# Fitting a minibinder to the FUB1 carrier domain

The starting design is a 67-residue minibinder that lays two helices against its target, the carrier domain of the reducing polyketide synthase FUB1 from Gibberella moniliformis.

Starting binder: MSPRLRALKAEAYRVIPEVEREQAYLNALEAEGPGGGHPRAIRRTKRILDRLRIILDALIADIFALQ

Target: EVYEIVLQQLLEGVSKIIKADVEDMDSRKSLPALGIDSLVAIEIRTWLLKEFQADLSVFDIVSNDPLTGFAKKVMAKS

Predicted complex (target, then binder):
Amino acid sequence: EVYEIVLQQLLEGVSKIIKADVEDMDSRKSLPALGIDSLVAIEIRTWLLKEFQADLSVFDIVSNDPLTGFAKKVMAKS
Amino acid sequence: MSPRLRALKAEAYRVIPEVEREQAYLNALEAEGPGGGHPRAIRRTKRILDRLRIILDALIADIFALQ
Repeated sequence: EVYEIVLQQLLEGVSKIIKADVEDMDSRKSLPALGIDSLVAIEIRTWLLKEFQADLSVFDIVSNDPLTGFAKKVMAKS
Repeated sequence: MSPRLRALKAEAYRVIPEVEREQAYLNALEAEGPGGGHPRAIRRTKRILDRLRIILDALIADIFALQ
């Protein structure tokens, strides 16, 4: 329940940062598979800290974990 | 953690603040709008960020190859 809310919020926030439609976001993909580079990863890190108080590293963000697993990591670090 | 992996992560952590500073500067330049008169500074800052992106992407690739 909380997990589904966090996952949806991640999809919406990342889609805004990368300028994509949230409807096109495939949660089975990793952030690199969705096309982020290291500069965008730094931006996402700042957003996660601000919006989720989640202290993830750039290396967490550029890992190959699907967004479904990444949401669990965000919750763990919140 | 291996010494090589530690060194690569240390290099990445030195680069990340440089990216943050350059992104903040670029954001400030672009926020002044079309009347701001900073097209050369914008181009220069974008080139610096592109070089930093290449460096950081390469560091990240090397880090993940060792993990």

Every structure and binding outcome here is predicted by a model, not measured.

On the binder's first helix, A12 and Y13 rest against target F59, while I16, V19 and E20 gather around target I42. On the second, L49, R53, L56 and D57 meet target D37, S38 and L39, and I60, I63 and F64 cover target F59, V62 and S63. Each candidate makes one replacement in the parent, the best design up to that point.

## The second helix, from end to end

Binder L49 sits against target L39. Is L to F at position 49 a good idea or a bad one? A bad one: predicted binding drops sharply, and leucine stays. The model cannot place this candidate with confidence. Phenylalanine is still hydrophobic, so the likely trouble is the size or shape of its rigid ring.

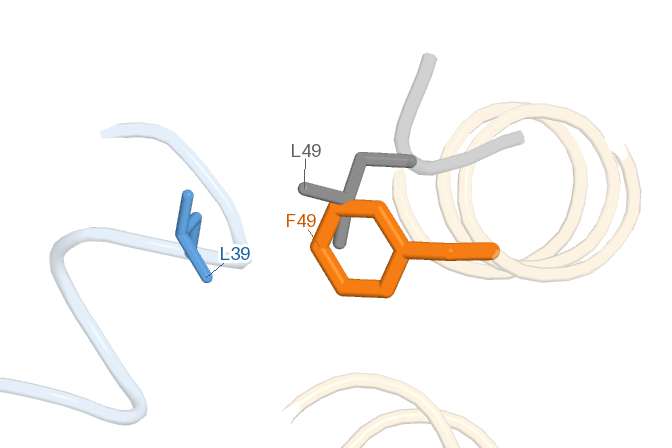
L to F at binder position 49 beside target L39, with the old side chain gray, the new one orange and target residues blue. Only one of the repeated predictions is pictured each time, with dashes for its possible hydrogen bonds; the text follows the consensus of the predictions, so the two can differ.

Binder F64 lies over target V62 and S63. Will the target be bound less tightly after F to Y at position 64? Yes, less tightly, according to the prediction. Tyrosine only grazes target V62 and N64. Its added hydroxyl may be awkward to accommodate, easing the ring off the surface.

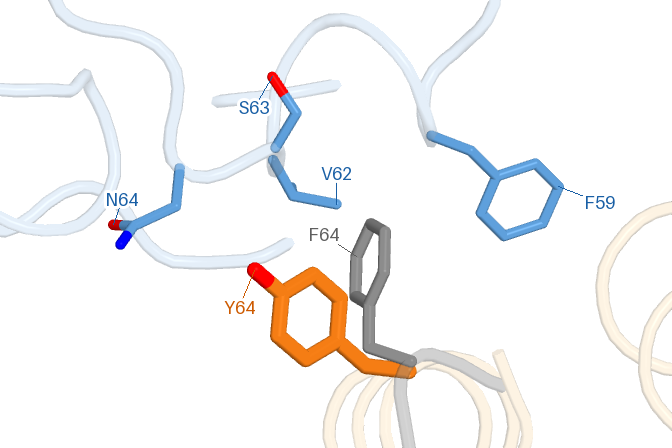
F to Y at binder position 64, with target F59, V62, S63 and N64.

Binder R53 leans on target D37 and L39. With R to M at position 53, does the candidate bind less well than the parent? Yes, it is predicted to bind far less well, and no reliable arrangement emerges. Methionine offers a long, greasy chain but no positive charge, which may matter beside acidic D37.

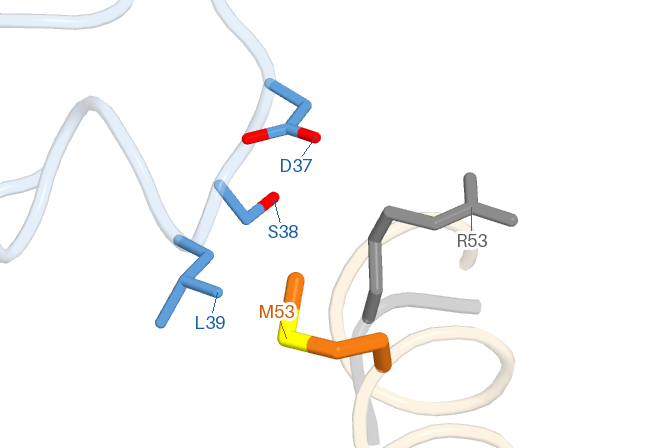
R to M at binder position 53, with target D37, S38 and L39.

## Around target S38, L39 and I42

Binder Q23, on the first helix, just brushes target L39 and I42. Does Q to M at position 23 give tighter binding? Yes, modelled binding improves, and this candidate becomes the parent. Methionine touches the same residues just as lightly, so the contacts do not explain the gain. A nonpolar side chain may simply suit these hydrophobic neighbours better than an amide.

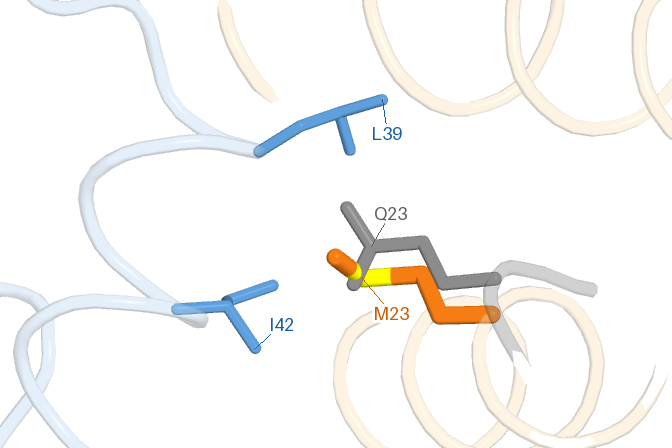
Q to M at binder position 23, with target L39 and I42.

Binder D57 hydrogen bonds to target S38, including its backbone. What is the call on D to E at position 57: keep, cut or indifferent? Indifferent; predicted binding is flat, so the parent retains aspartate. Glutamate makes the same hydrogen bonds, suggesting that the carboxylate can find S38 from either length of side chain.

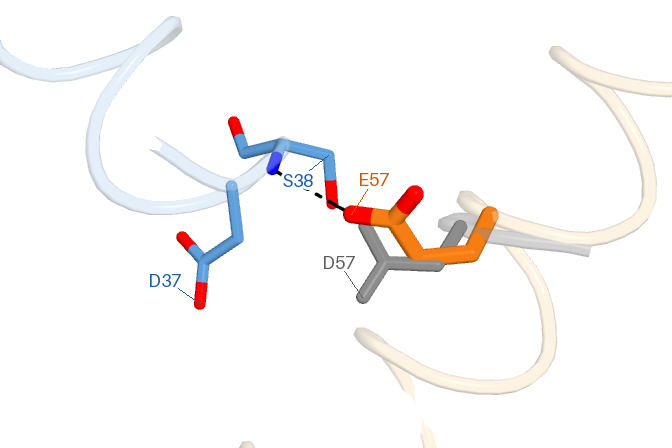
D to E at binder position 57, with target D37 and S38.

Binder M23 has only that light touch on target L39 and I42. Good idea or bad, then, to try M to V at position 23? Bad; computed binding falls. Valine makes no lasting contact with the target. It is nonpolar but short, so this position seems to need reach as well.

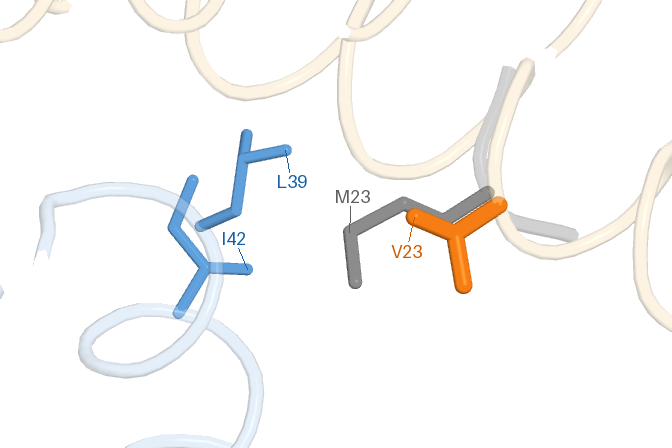
M to V at binder position 23, with target L39 and I42.

## The first helix and target F59

Binder K9 has no consistent contact with the target. Will K to Y at position 9 loosen binding? No, the prediction is for tighter binding, and tyrosine joins M23 in the new parent. Its ring settles against target F59, and binder M23 now rests on target E43. The broad aromatic face probably covers hydrophobic surface that lysine leaves exposed.

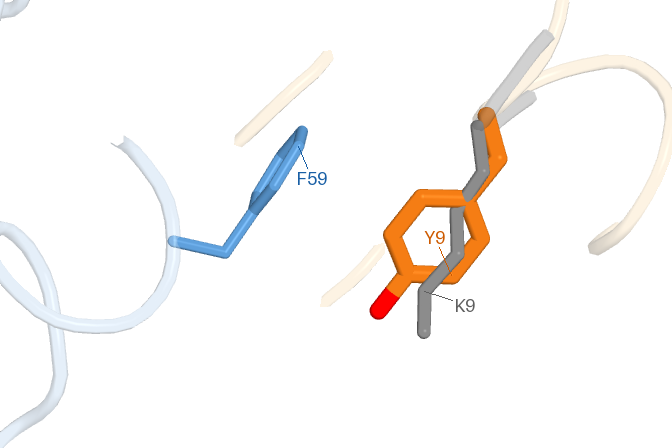
K to Y at binder position 9, with target F59.

One helical turn along, binder Y13 also touches target F59. Does Y to L at position 13 make a poorer binder? No, the candidate is expected to bind about as well, and the parent is unchanged. Leucine still meets F59, although binder I63 loses its contact there. Hydrophobic bulk appears sufficient at position 13, even without a ring.

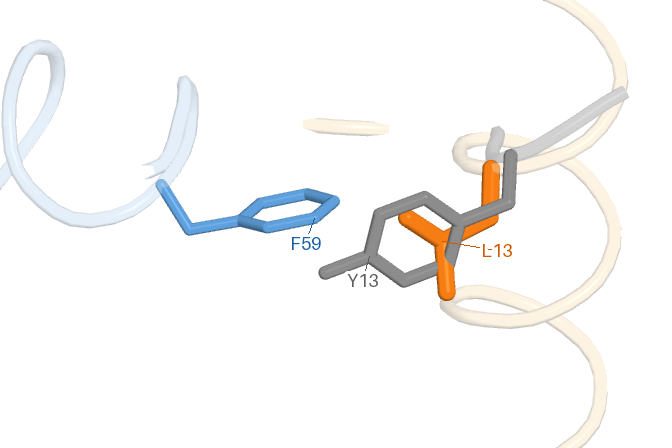
Y to L at binder position 13, with target F59.

## The middle of the interface

Binder L56 nestles against target S38. Does L to Y at position 56 tighten the grip? No, predicted binding is far weaker, and the model finds no convincing placement. In such a central spot, there may be too little room for a large ring with a polar tip.

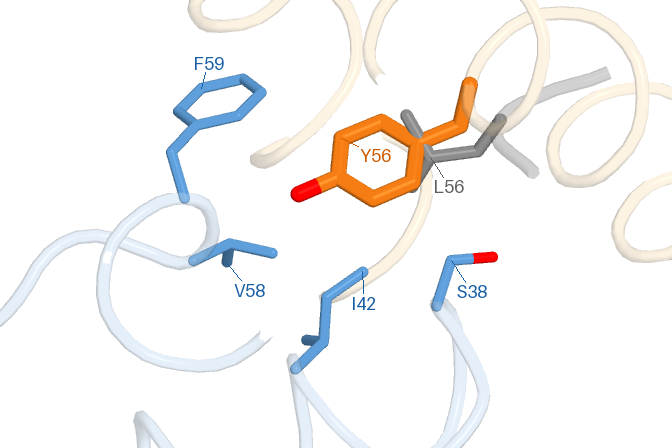
L to Y at binder position 56, with target S38, I42, V58 and F59.

In the current parent, binder E20 forms a salt bridge with target R45. Keep, cut or indifferent for E to L at position 20? Cut; modelled binding worsens. Leucine lies against target I42, and binder M23 gains contact with target L39, but the salt bridge is gone. The extra packing apparently cannot make up for it.

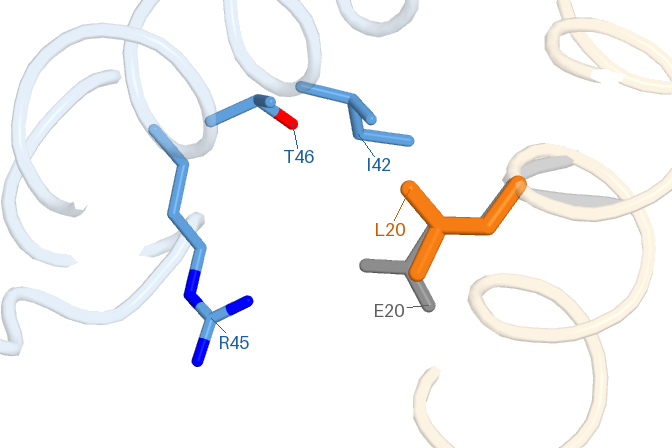
E to L at binder position 20, with target I42, R45 and T46.

Back at binder L56, the neighbour of target S38, is L to E at position 56 a good idea? No, computed binding drops steeply, and the binder's placement is uncertain. Glutamate could in principle hydrogen bond to serine, but a charge is probably costly so near hydrophobic target L39 and I42. Like tyrosine, it brings polarity to a spot that seems to prefer a compact, nonpolar side chain.

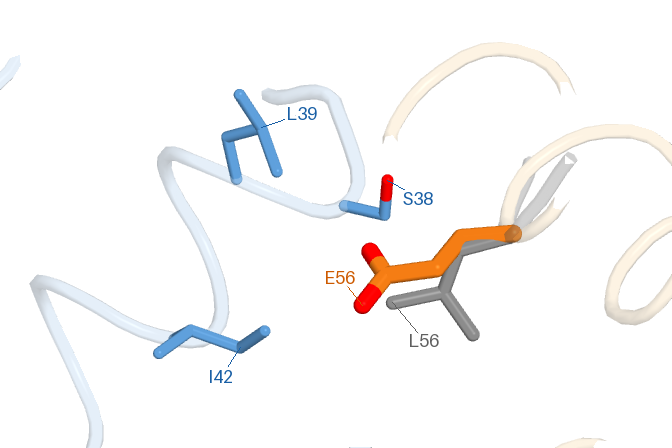
L to E at binder position 56, laid onto the parent's pose, with target S38, L39 and I42.

## Along the second helix to its tip

Binder F64 still covers target V62 and S63. Will F to W at position 64 weaken binding? No, the prediction is about level, so phenylalanine remains. Tryptophan keeps those contacts, and binder I60 picks up target S38. Since this larger ring fits, tyrosine's difficulty more likely comes from its hydroxyl than from size.

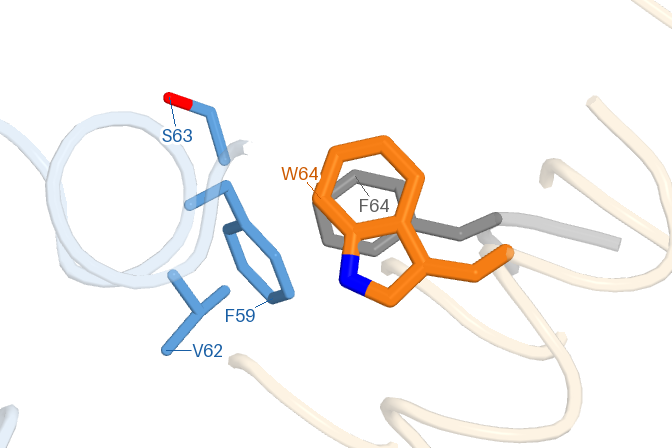
F to W at binder position 64, with target F59, V62 and S63.

Binder R53 lies against target D37 and L39. Does the candidate with R to E at position 53 bind less well? Yes, far less well in the model. Glutamate still touches L39 but puts a negative charge close to D37. Binder I16, M23 and L49 also lose contact with target I42, E43 and L39, respectively. Repulsion plausibly unsettles the wider interface.

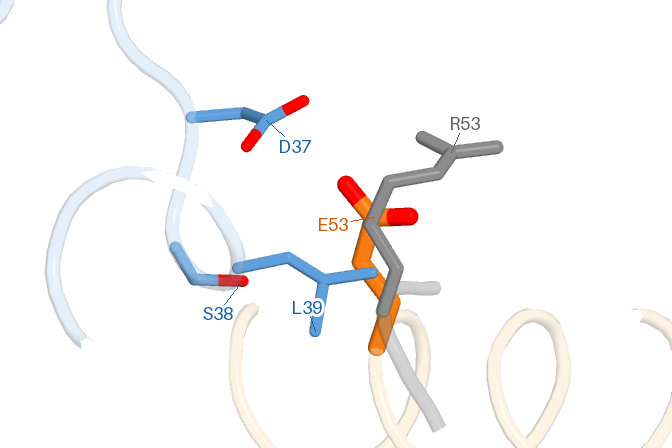
R to E at binder position 53, with target D37, S38 and L39.

Near the chain's end, binder L66 has no regular contact with the target. Does L to A at position 66 give a tighter binder? No, predicted binding is much the same, and leucine is retained. Alanine stays clear of the target too, which probably explains why trimming the side chain matters so little.

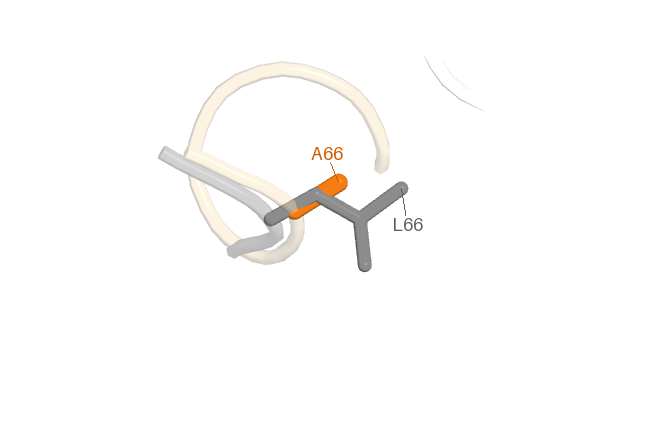
L to A at binder position 66, with no target residue near enough to draw.

## Facing target F59, R45 and D37

Binder Y9 rests on target F59. What is the call on Y to N at position 9? Cut; expected binding declines. Asparagine only skims F59, and binder A12 loses contact with it too. Together with the original lysine, this suggests that a broad hydrophobic surface is what makes tyrosine useful.

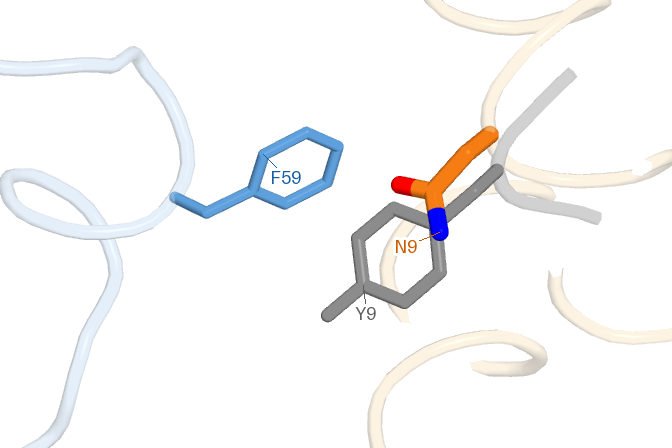
Y to N at binder position 9, with target F59.

Binder E20 pairs with target R45. Is E to D at position 20 a good idea or a bad one? Neither, really. Modelled binding holds steady, and the parent keeps glutamate. Aspartate preserves the salt bridge, though binder A12 slips off target F59. Charge seems to count for more than length here.

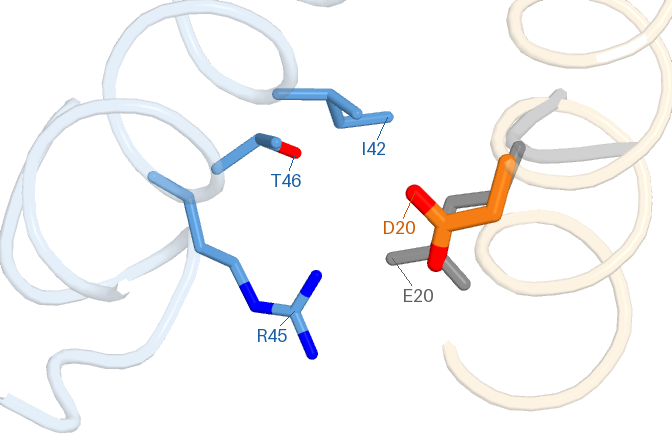
E to D at binder position 20, with target I42, R45 and T46.

Binder R53 spans target D37 and L39. Will the target be held less tightly after R to A at position 53? Yes, the prediction is weaker. Alanine keeps L39 but no longer reaches D37. All the replacements tried here remove the positive charge and fare worse, so it likely helps. The contacts do not explain why alanine costs less than methionine.

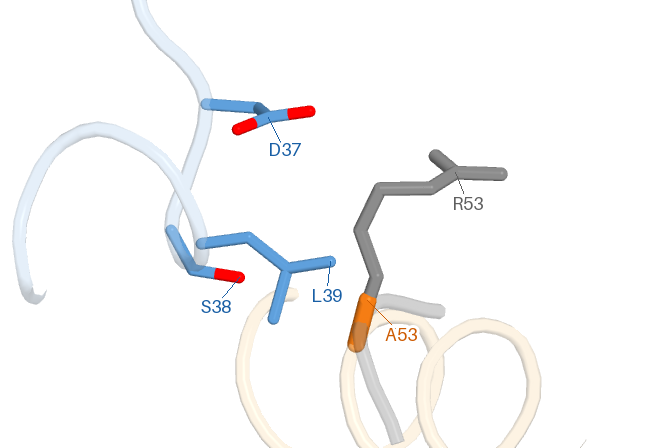
R to A at binder position 53, with target D37, S38 and L39.

Binder E20 has its salt bridge to target R45. Does E to Q at position 20 leave the candidate binding less well than the parent? Yes, predicted binding is far worse. The binder adopts a different pose, with glutamine against target V62. Glutamine has nearly glutamate's shape but no charge, so the salt bridge may help fix the binder's orientation. Why it fares worse than uncharged leucine is unclear.

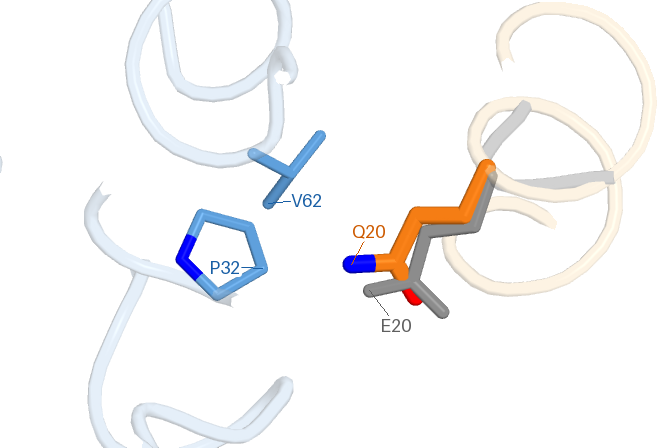
E to Q at binder position 20, with the parent laid onto the candidate's pose and target P32 and V62 drawn.

## The whole interface

The best design carries Q to M at position 23 and K to Y at position 9. It is predicted to bind far better than the starting design, and the model is confident in its interface.

Final binder: MSPRLRALYAEAYRVIPEVEREMAYLNALEAEGPGGGHPRAIRRTKRILDRLRIILDALIADIFALQ

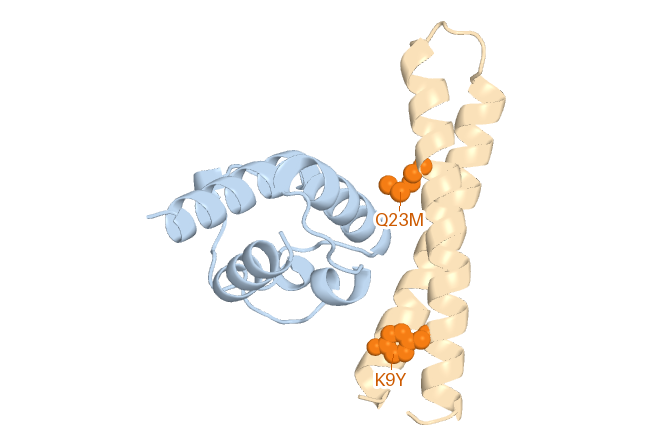
The final complex, with the target pale blue, the binder pale orange and the side chains that differ from the start as orange spheres.

The predictions favor broad hydrophobic coverage of target F59, supplied by binder Y9, A12, Y13, I16 and I63. Tyrosine beats lysine and asparagine at position 9, while tyrosine or leucine serves at 13. Beside target V62 and S63, position 64 suits phenylalanine or tryptophan better than tyrosine.

Around target S38, L39 and I42, they favor nonpolar side chains of the appropriate size. Binder I16 and V19 provide packing, position 23 benefits from methionine's reach, and positions 49 and 56 do best with leucine among the residues tried. The polar preferences are an acid at binder position 20 for target R45 and arginine at 53 beside target D37, with either acid at 57 hydrogen bonding to target S38.

The replacements to avoid, on these predictions, are those that put a ring at position 49 or 56, put an acid at 53 or 56, or remove the charge at 20 or 53.